# Minibinder design against a Chitinophaga lipocalin-like domain-containing protein

Target sequence: MALCVLGLSACKKDHEDKPGSANTLTVSVNGKSYTSSSKDFVMFIDTITARSTDQVTNLAYEISGPMSGGQQVGLYINTVNGQLPAGEYTNTTDAENAMYWSETLNARDFYATTPQYGITINLTRSDSSFIEGTFSGKLAYTSDGTKTVELTSGQFKVDLKSPYIVHQRL

Starting binder: GIRFEIKDGALVGIVDEKYPKNTLRFTMLNFKRAIFELSKKSPNPILLELDVEPDEDEPGMYKLKPFVYNVSDVEEVERALRDIIN

Modelled complex:
């Protein structure tokens, strides 16, 4: 895969693009705008199987977006089978969709989706090349649910040429 | 909360089965992102397996073990996981 790109780069500028170079992720948190500088993030695909039956119970898709100041946003979308249909994903009891916001890299406590507050992830494009969408919602701090943040104007685009597959067995 | 141990040369997270689901989910996402950043050194995709299994020594606890198929990256993965526990 990368060799074709590298071969073409031999005839072009020194600047090299990796898979996922079209990735974008932006969000406003309590009115402050953040843009992910990572061009290499990709949608992680988690295959979750029940150990007792060895059958797939769900697929989960995750986007991780580090920001230049050390903050991070993450999206978690539950679905069945390999592709995410375009549409709306919320945090109802049946859906288990979620988001998180961390003020520092690898913090033990951060803001995350809770049952008390709604979140919405809206996939506006979902095809073999790209997943695009918007997101918003209210998140609560993991160690103190009275601390909250409001995410607004979230937008992402993910280049599917570099997805990674993660197996989780429960 | 989450307790970290080294078992058989790997960093293992030990967590109560009642640990908040979204907290665990996004901690594991931090693991995956750290391993993904390490994988940028490889021209090939790396299949990551994250195994969650009951801890045989402590009923009601679970072990989180990241697995990386590229053997040359094992030491870098262990360093990245250690950074997460600090």
């Amino acid at each position: 895969m990368a060799l074709c790109v590298l071969g073409l780069s031999a005839c072009k500028k020194d600047h090299e693009d990796k898979p996922g170079s079209a990735n974008t992720l932006t969000v406003s948190v309590n009115g402050k705008s953040y843009t992910s500088s990572s061009k290499d993030f990709v949608m992680f695909i988690d295959t979750i199987t029940a150990r007792s039956t060895d059958q797939v119970t769900n697929l989960a898709y995750e986007i991780s977006g580090p920001m230049s100041g050390g903050q991070q946003v993450g999206l978690y979308i539950n679905t069945v089978n390999g592709q995410l249909p375009a549409g709306e994903y919320t945090n109802t009891t049946d859906a288990e969709n979620a988001m998180y916001w961390s003020e520092t890299l690898n913090a033990r406590d951060f803001y995350a989706t809770t049952p008390q507050y709604g979140i919405t992830i809206n996939l506006t494009r979902s095809d073999s090349s790209f997943i695009e969408g918007t997101f918003s919602g209210k998140l609560a701090y993991t160690s103190d649910g009275t601390k909250t943040v409001e995410l607004t104007s979230g937008q992402f685009k993910v280049d599917l040429k570099s997805p990674y597959i993660v197996h989780q067995r429960l | 909360g989450i307790r970290f141990e080294i078992k058989d040369g790997a960093l293992v997270g030990i967590v109560d089965e009642k640990y908040p689901k979204n907290t665990l989910r996004f901690t594991m996402l931090n693991f995956k992102r750290a391993i993904f950043e390490l994988s940028k050194k490889s021209p090939n995709p790396i299949l990551l397996e994250l195994d969650v299994e009951p801890d045989e020594d402590e009923p009601g606890m679970y072990k989180l073990k990241p697995f990386v198929y590229n053997v040359s990256d094992v030491e870098e993965v262990e360093r990245a996981l250690r950074d997460i526990i600090n």

Every structure and every verdict on binding here was computed, not measured.

## Helix 1 and the flanking contacts

The first candidate, F26→D + K32→I + R33→Q, was predicted to bind far more weakly than the starting design. Binder F26 had rested against target Y76, A98, M99, Y100 and F110, while K32 formed salt bridges with target D46 and E62. Putting a charge against that largely nonpolar patch and removing the bridges could both have hurt, though no reliable pose emerged to show it.

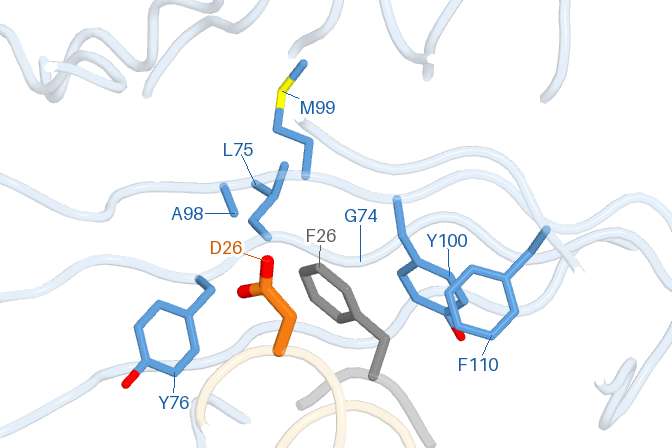
F26→D overlaid on the earlier pose near Y76, Y100 and F110, with the old side chain gray, the new one orange and target residues blue. These views use one predicted model apiece and draw its polar contacts as dashes; the description keeps to bonds found in a majority of the models.

F26→L + R33→H + L50→N also underperformed badly in silico. Leucine kept binder position 26 hydrophobic but gave up the ring, and histidine shortened a side chain that had reached target S64 and P66. The binder could not be placed with confidence, and the mutations' effects were inseparable.

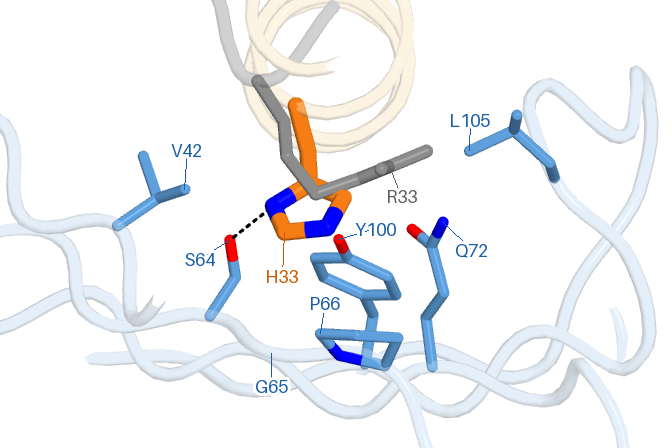
R33→H near target S64, P66 and Q72.

With I2→M + L50→N, predicted binding was much weaker and the pose uncertain. Binder I2 had no stable target contact and L50 only grazed target Q168 and R169, so the contacts explained little. A polar asparagine may have unsettled the binder's third strand.

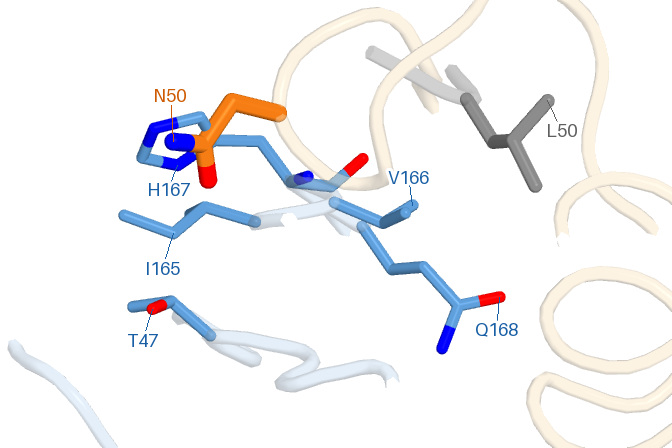
L50→N overlaid on the earlier pose, near target V166, H167 and Q168.

R33→I + I84→V outperformed the start in silico and became the working design. Binder position 33 moved from target S64 and P66 to V42 and F44, plausibly good partners for a hydrophobic side chain, while V84 drew back from target N106. Binder F26 also traded target Y76, A98 and M99 for Q72 and S102. Neither mutation was tested alone.

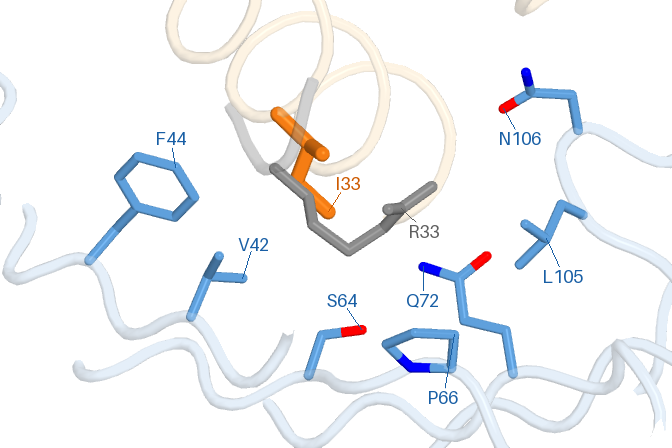
R33→I near target V42, F44, S64 and P66.

L29→F + L48→V + V84→L was predicted to bind far more weakly than the working design, with no dependable pose. Binder L29 had fitted against target F44 and E62, where a ring may have been too bulky. Binder L48 and V84 had made only marginal contacts, but their replacements could also have contributed.

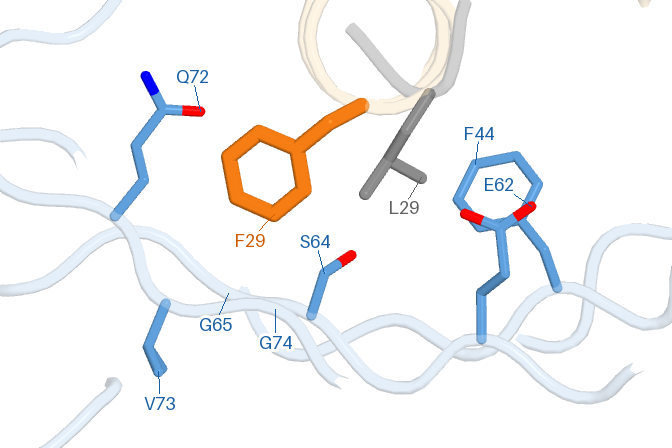
L29→F near target F44, E62 and S64.

Predicted binding was weaker for K21→H + V84→L. The larger L84 reached target N106, but binder position 21 lost its salt bridge to target E96, as expected of a shorter, mostly neutral histidine. The pose shifted too, returning binder F26 to target Y76 and A98, so the lost bridge was only one possible cause.

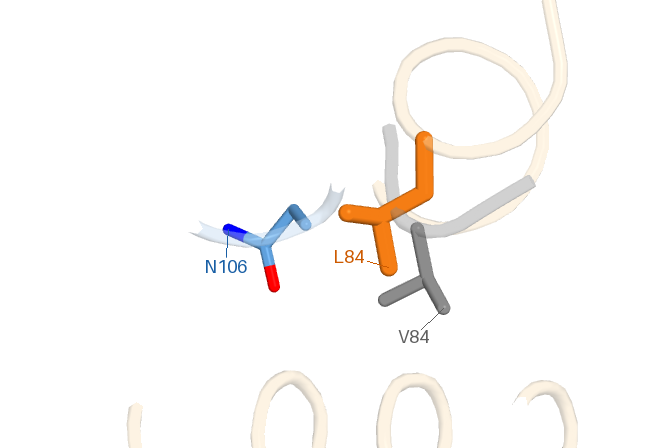
V84→L beside target N106.

I33→V + L48→V + E53→R underperformed by a wide margin in silico and gave no trustworthy pose. Valine offered less surface than binder I33 had laid against target V42 and F44. Binder E53 had formed a salt bridge with target R51, so reversing its charge probably introduced repulsion.

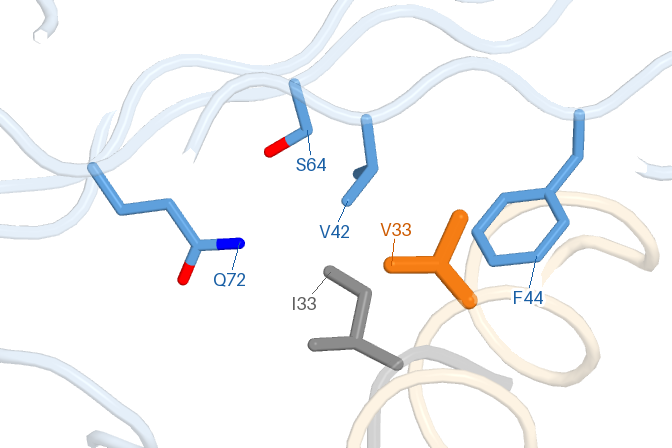
I33→V overlaid on the earlier pose, near target V42 and F44.

For N22→Y + L48→Y, predicted binding was far weaker and the binder's placement unresolved. Binder N22 had touched target Y100 and hydrogen-bonded to the backbone of T113, a job suited to a small amide. Either tyrosine may have been too large for its site.

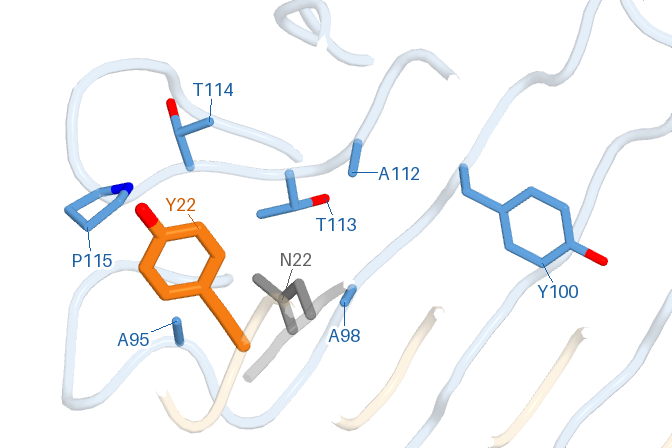
N22→Y near target Y100, A112 and T113.

R25→Q was predicted to bind more tightly and was carried forward. Binder position 25 gave up target Y76 and a salt bridge with E96, settling against Y100 instead. Farther away, binder F36 gained target F44, and the backbones of I46 and L48 formed hydrogen bonds with target Y164 and H167. These distant gains may have outweighed the lost bridge.

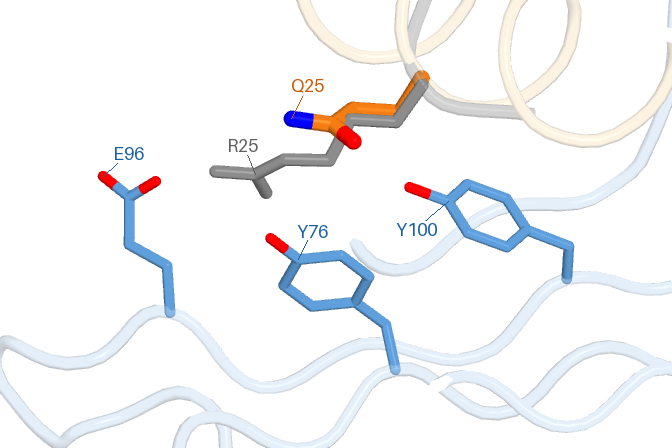
R25→Q near target Y76, E96 and Y100.

## Helix 2, strand 3 and the aromatic patch

D83→S underperformed the new working design in silico. The backbone of binder D83 had hydrogen-bonded to target N106, which serine only brushed. Since the bond came from the main chain, the side chain's influence was presumably indirect, perhaps through positioning the end of helix 2.

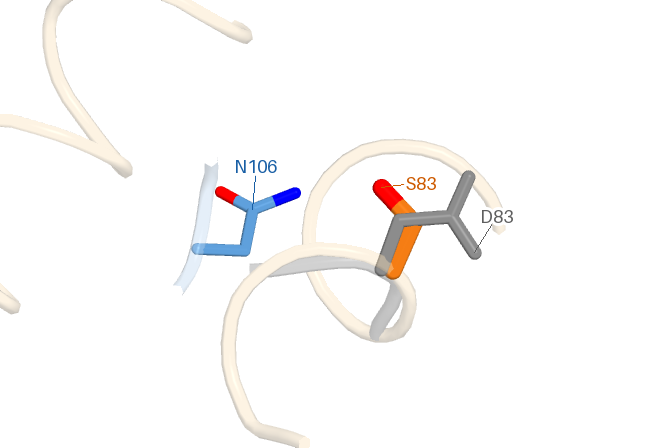
D83→S beside target N106.

L48→K made predicted binding much weaker and left no credible pose. Binder L48 had leaned on target V166 while pairing backbone to backbone with H167. Lysine can make the same backbone bond, so the likelier problem was a charge replacing a hydrophobic side chain.

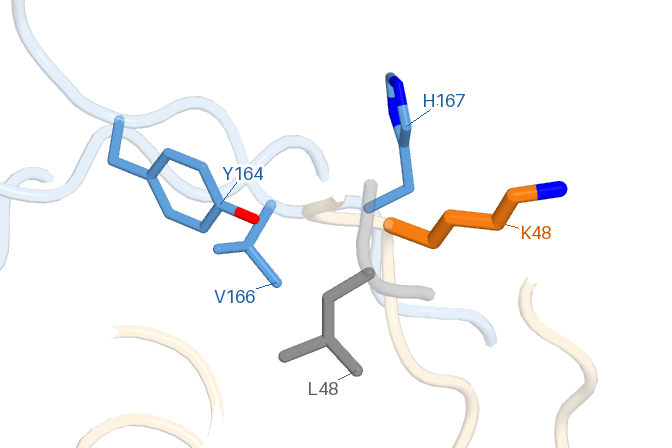
L48→K overlaid on the earlier pose, near target Y164, V166 and H167.

Q25→R + I33→M + P45→K was predicted to bind more weakly. Binder R25 recovered target Y76 and the E96 salt bridge, and M33 touched target V42 as well as F44, although binder E49 lost target H167. Position 45 had no lasting target contact before or after. The contacts did not clearly explain the decline, but losing proline may have loosened the loop before strand 3.

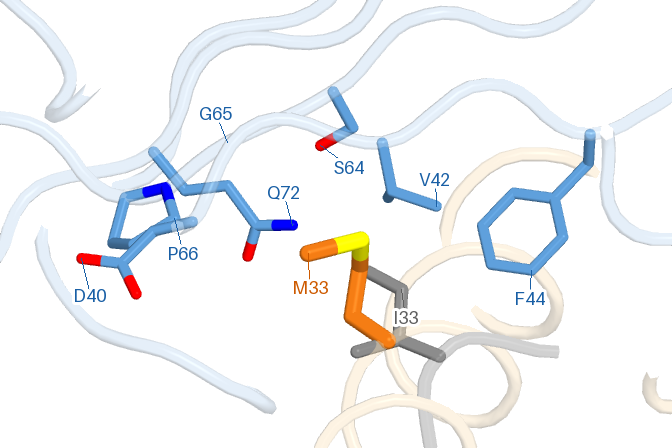
I33→M near target V42, F44 and S64.

F26→L alone underperformed heavily in silico. Binder F26 had spanned target Q72, Y100, S102 and F110, whereas leucine kept only F110. Hydrophobicity was apparently not enough, and this patch seemed to need the broad, flat ring.

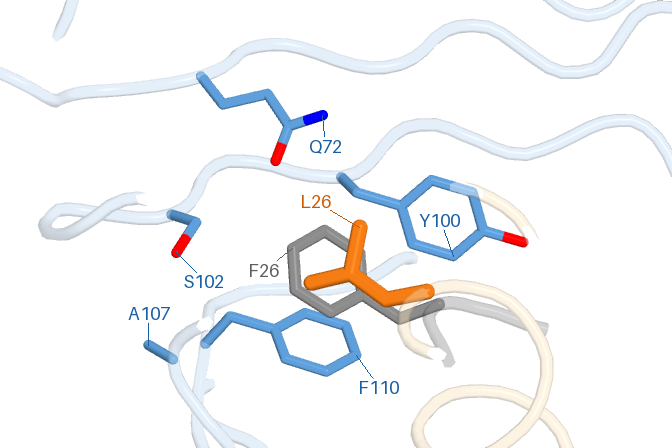
F26→L near target Q72, Y100, S102 and F110.

With D83→E, predicted binding was essentially unchanged, and the working design kept D83. Glutamate preserved the backbone hydrogen bond to target N106. Together with the serine result, this suggested that an acidic side chain of either length suited the position.

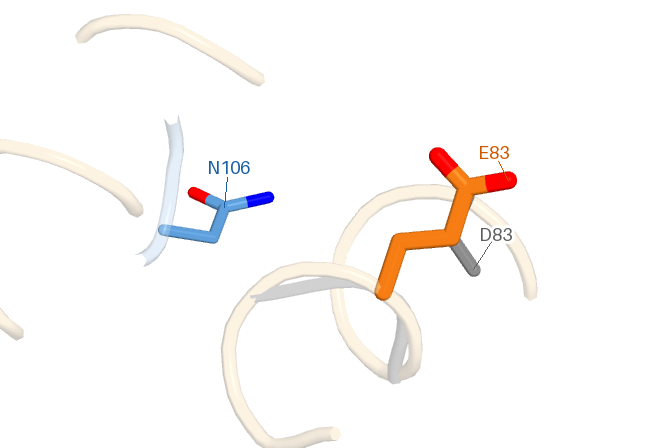
D83→E beside target N106.

## Helix 1 and the target's R108 loop

T23→H + Q25→R + I33→M was predicted to bind far more tightly and became the working design. Binder T23 had only skimmed target F110, but histidine lay against F110 and T142 and hydrogen-bonded to the backbone of R108. Binder R25 contacted target Y76 and Y100 and held E96 through a salt bridge and a hydrogen bond to its backbone, while M33 covered target F44, S64 and P66.

The same R25 and M33 had underperformed alongside P45→K. That pointed to H23, the retained proline or both, without isolating either.

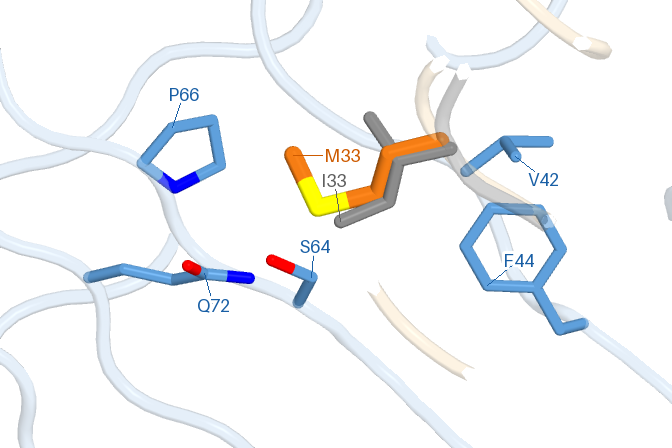
I33→M near target F44, S64 and P66.

Predicted binding became far weaker with H23→D, and the pose could no longer be established. Binder H23 had combined a ring for packing with a hydrogen-bonding group. Aspartate lacked the ring and put a negative charge near target D109 and F110, which probably explained the loss.

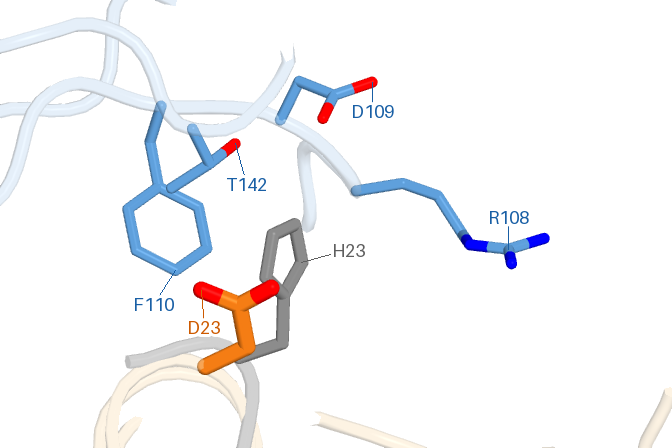
H23→D near target R108, D109, F110 and T142.

## Strand 3 and the target's C-terminal strand

K40→N + L50→V underperformed in silico. Binder K40 had only a faint contact with target K39 to lose. V50 retained the backbone pairing with target H167 and R169 but no longer reached V166, suggesting that leucine's length mattered. Binder helix 1 also lost contacts with target F110, Q72 and D46.

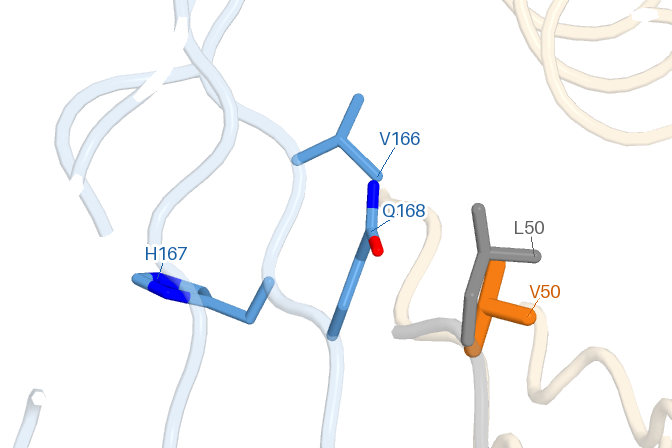
L50→V near target V166, H167 and Q168.

L50→T + D51→W + V52→E was predicted to bind much more weakly. Backbone pairing survived, but binder T50 lost target V166, and E52 lost target Q168 and a hydrogen bond to R51. Binder W51 lay against target R51 and R169 in place of a salt bridge to R51. A new bridge from binder E49 to target R169 apparently could not compensate, and pairing alone seemed insufficient.

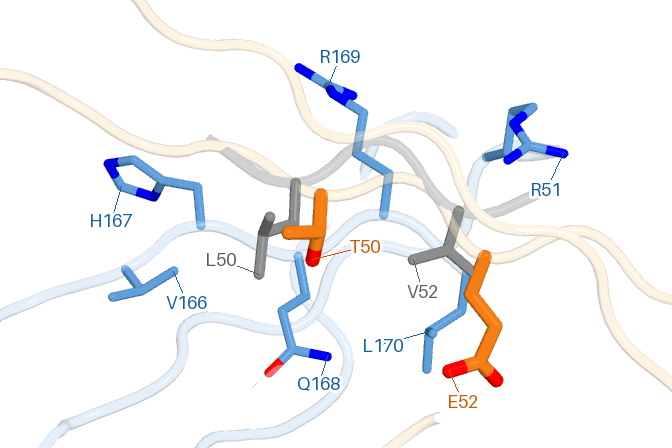
V52→E and L50→T near target R51, V166, Q168, R169 and L170.

## The final complex

The best design overall came from the T23→H + Q25→R + I33→M candidate. It differed from the start by T23→H + R33→M + I84→V, had a confidently modelled interface and was predicted to bind far more tightly.

Final binder: GIRFEIKDGALVGIVDEKYPKNHLRFTMLNFKMAIFELSKKSPNPILLELDVEPDEDEPGMYKLKPFVYNVSDVEEVERALRDVIN

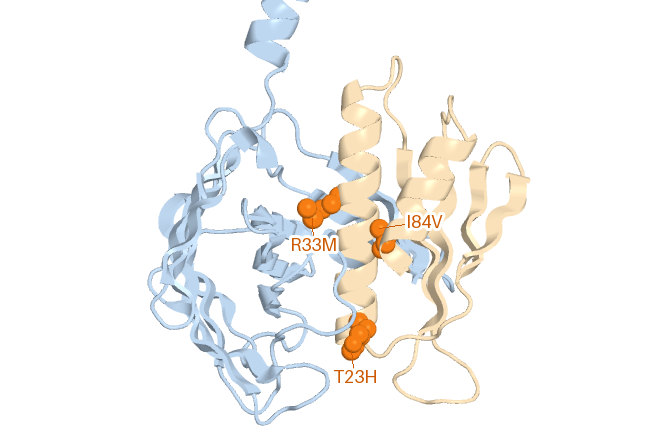
The final complex, with the target pale blue, the binder pale orange and side chains that differ from the start as orange spheres.

## What the target wants from a binder

On binder helix 1, the predictions favored an aromatic F26 against target Y100 and F110, and a histidine at 23 able to pack and bond to the R108 backbone. A hydrophobic residue at 33, with L29 and F36, covered target F44. Binder N22 bonded to the target's T113 backbone, K21 and R25 paired with target E96, and K32 with D46 and E62. Arginine at 25 depended on context, since glutamine outperformed it in an earlier background.

On binder strand 3, the predictions favored backbone pairing with target H167 and R169, backed by leucines at 48 and 50 against V166, V52 against L170 and an acidic D51 facing R51. At binder position 83, either acid served.

The clearest things to avoid, each computed as a single mutation, were leucine at binder position 26, aspartate at 23, lysine at 48 and serine at 83. Bulky rings at 22 or 29, smaller or polar residues at 50, lysine at 45 and arginine at 53 were also suspect, but appeared only in combinations.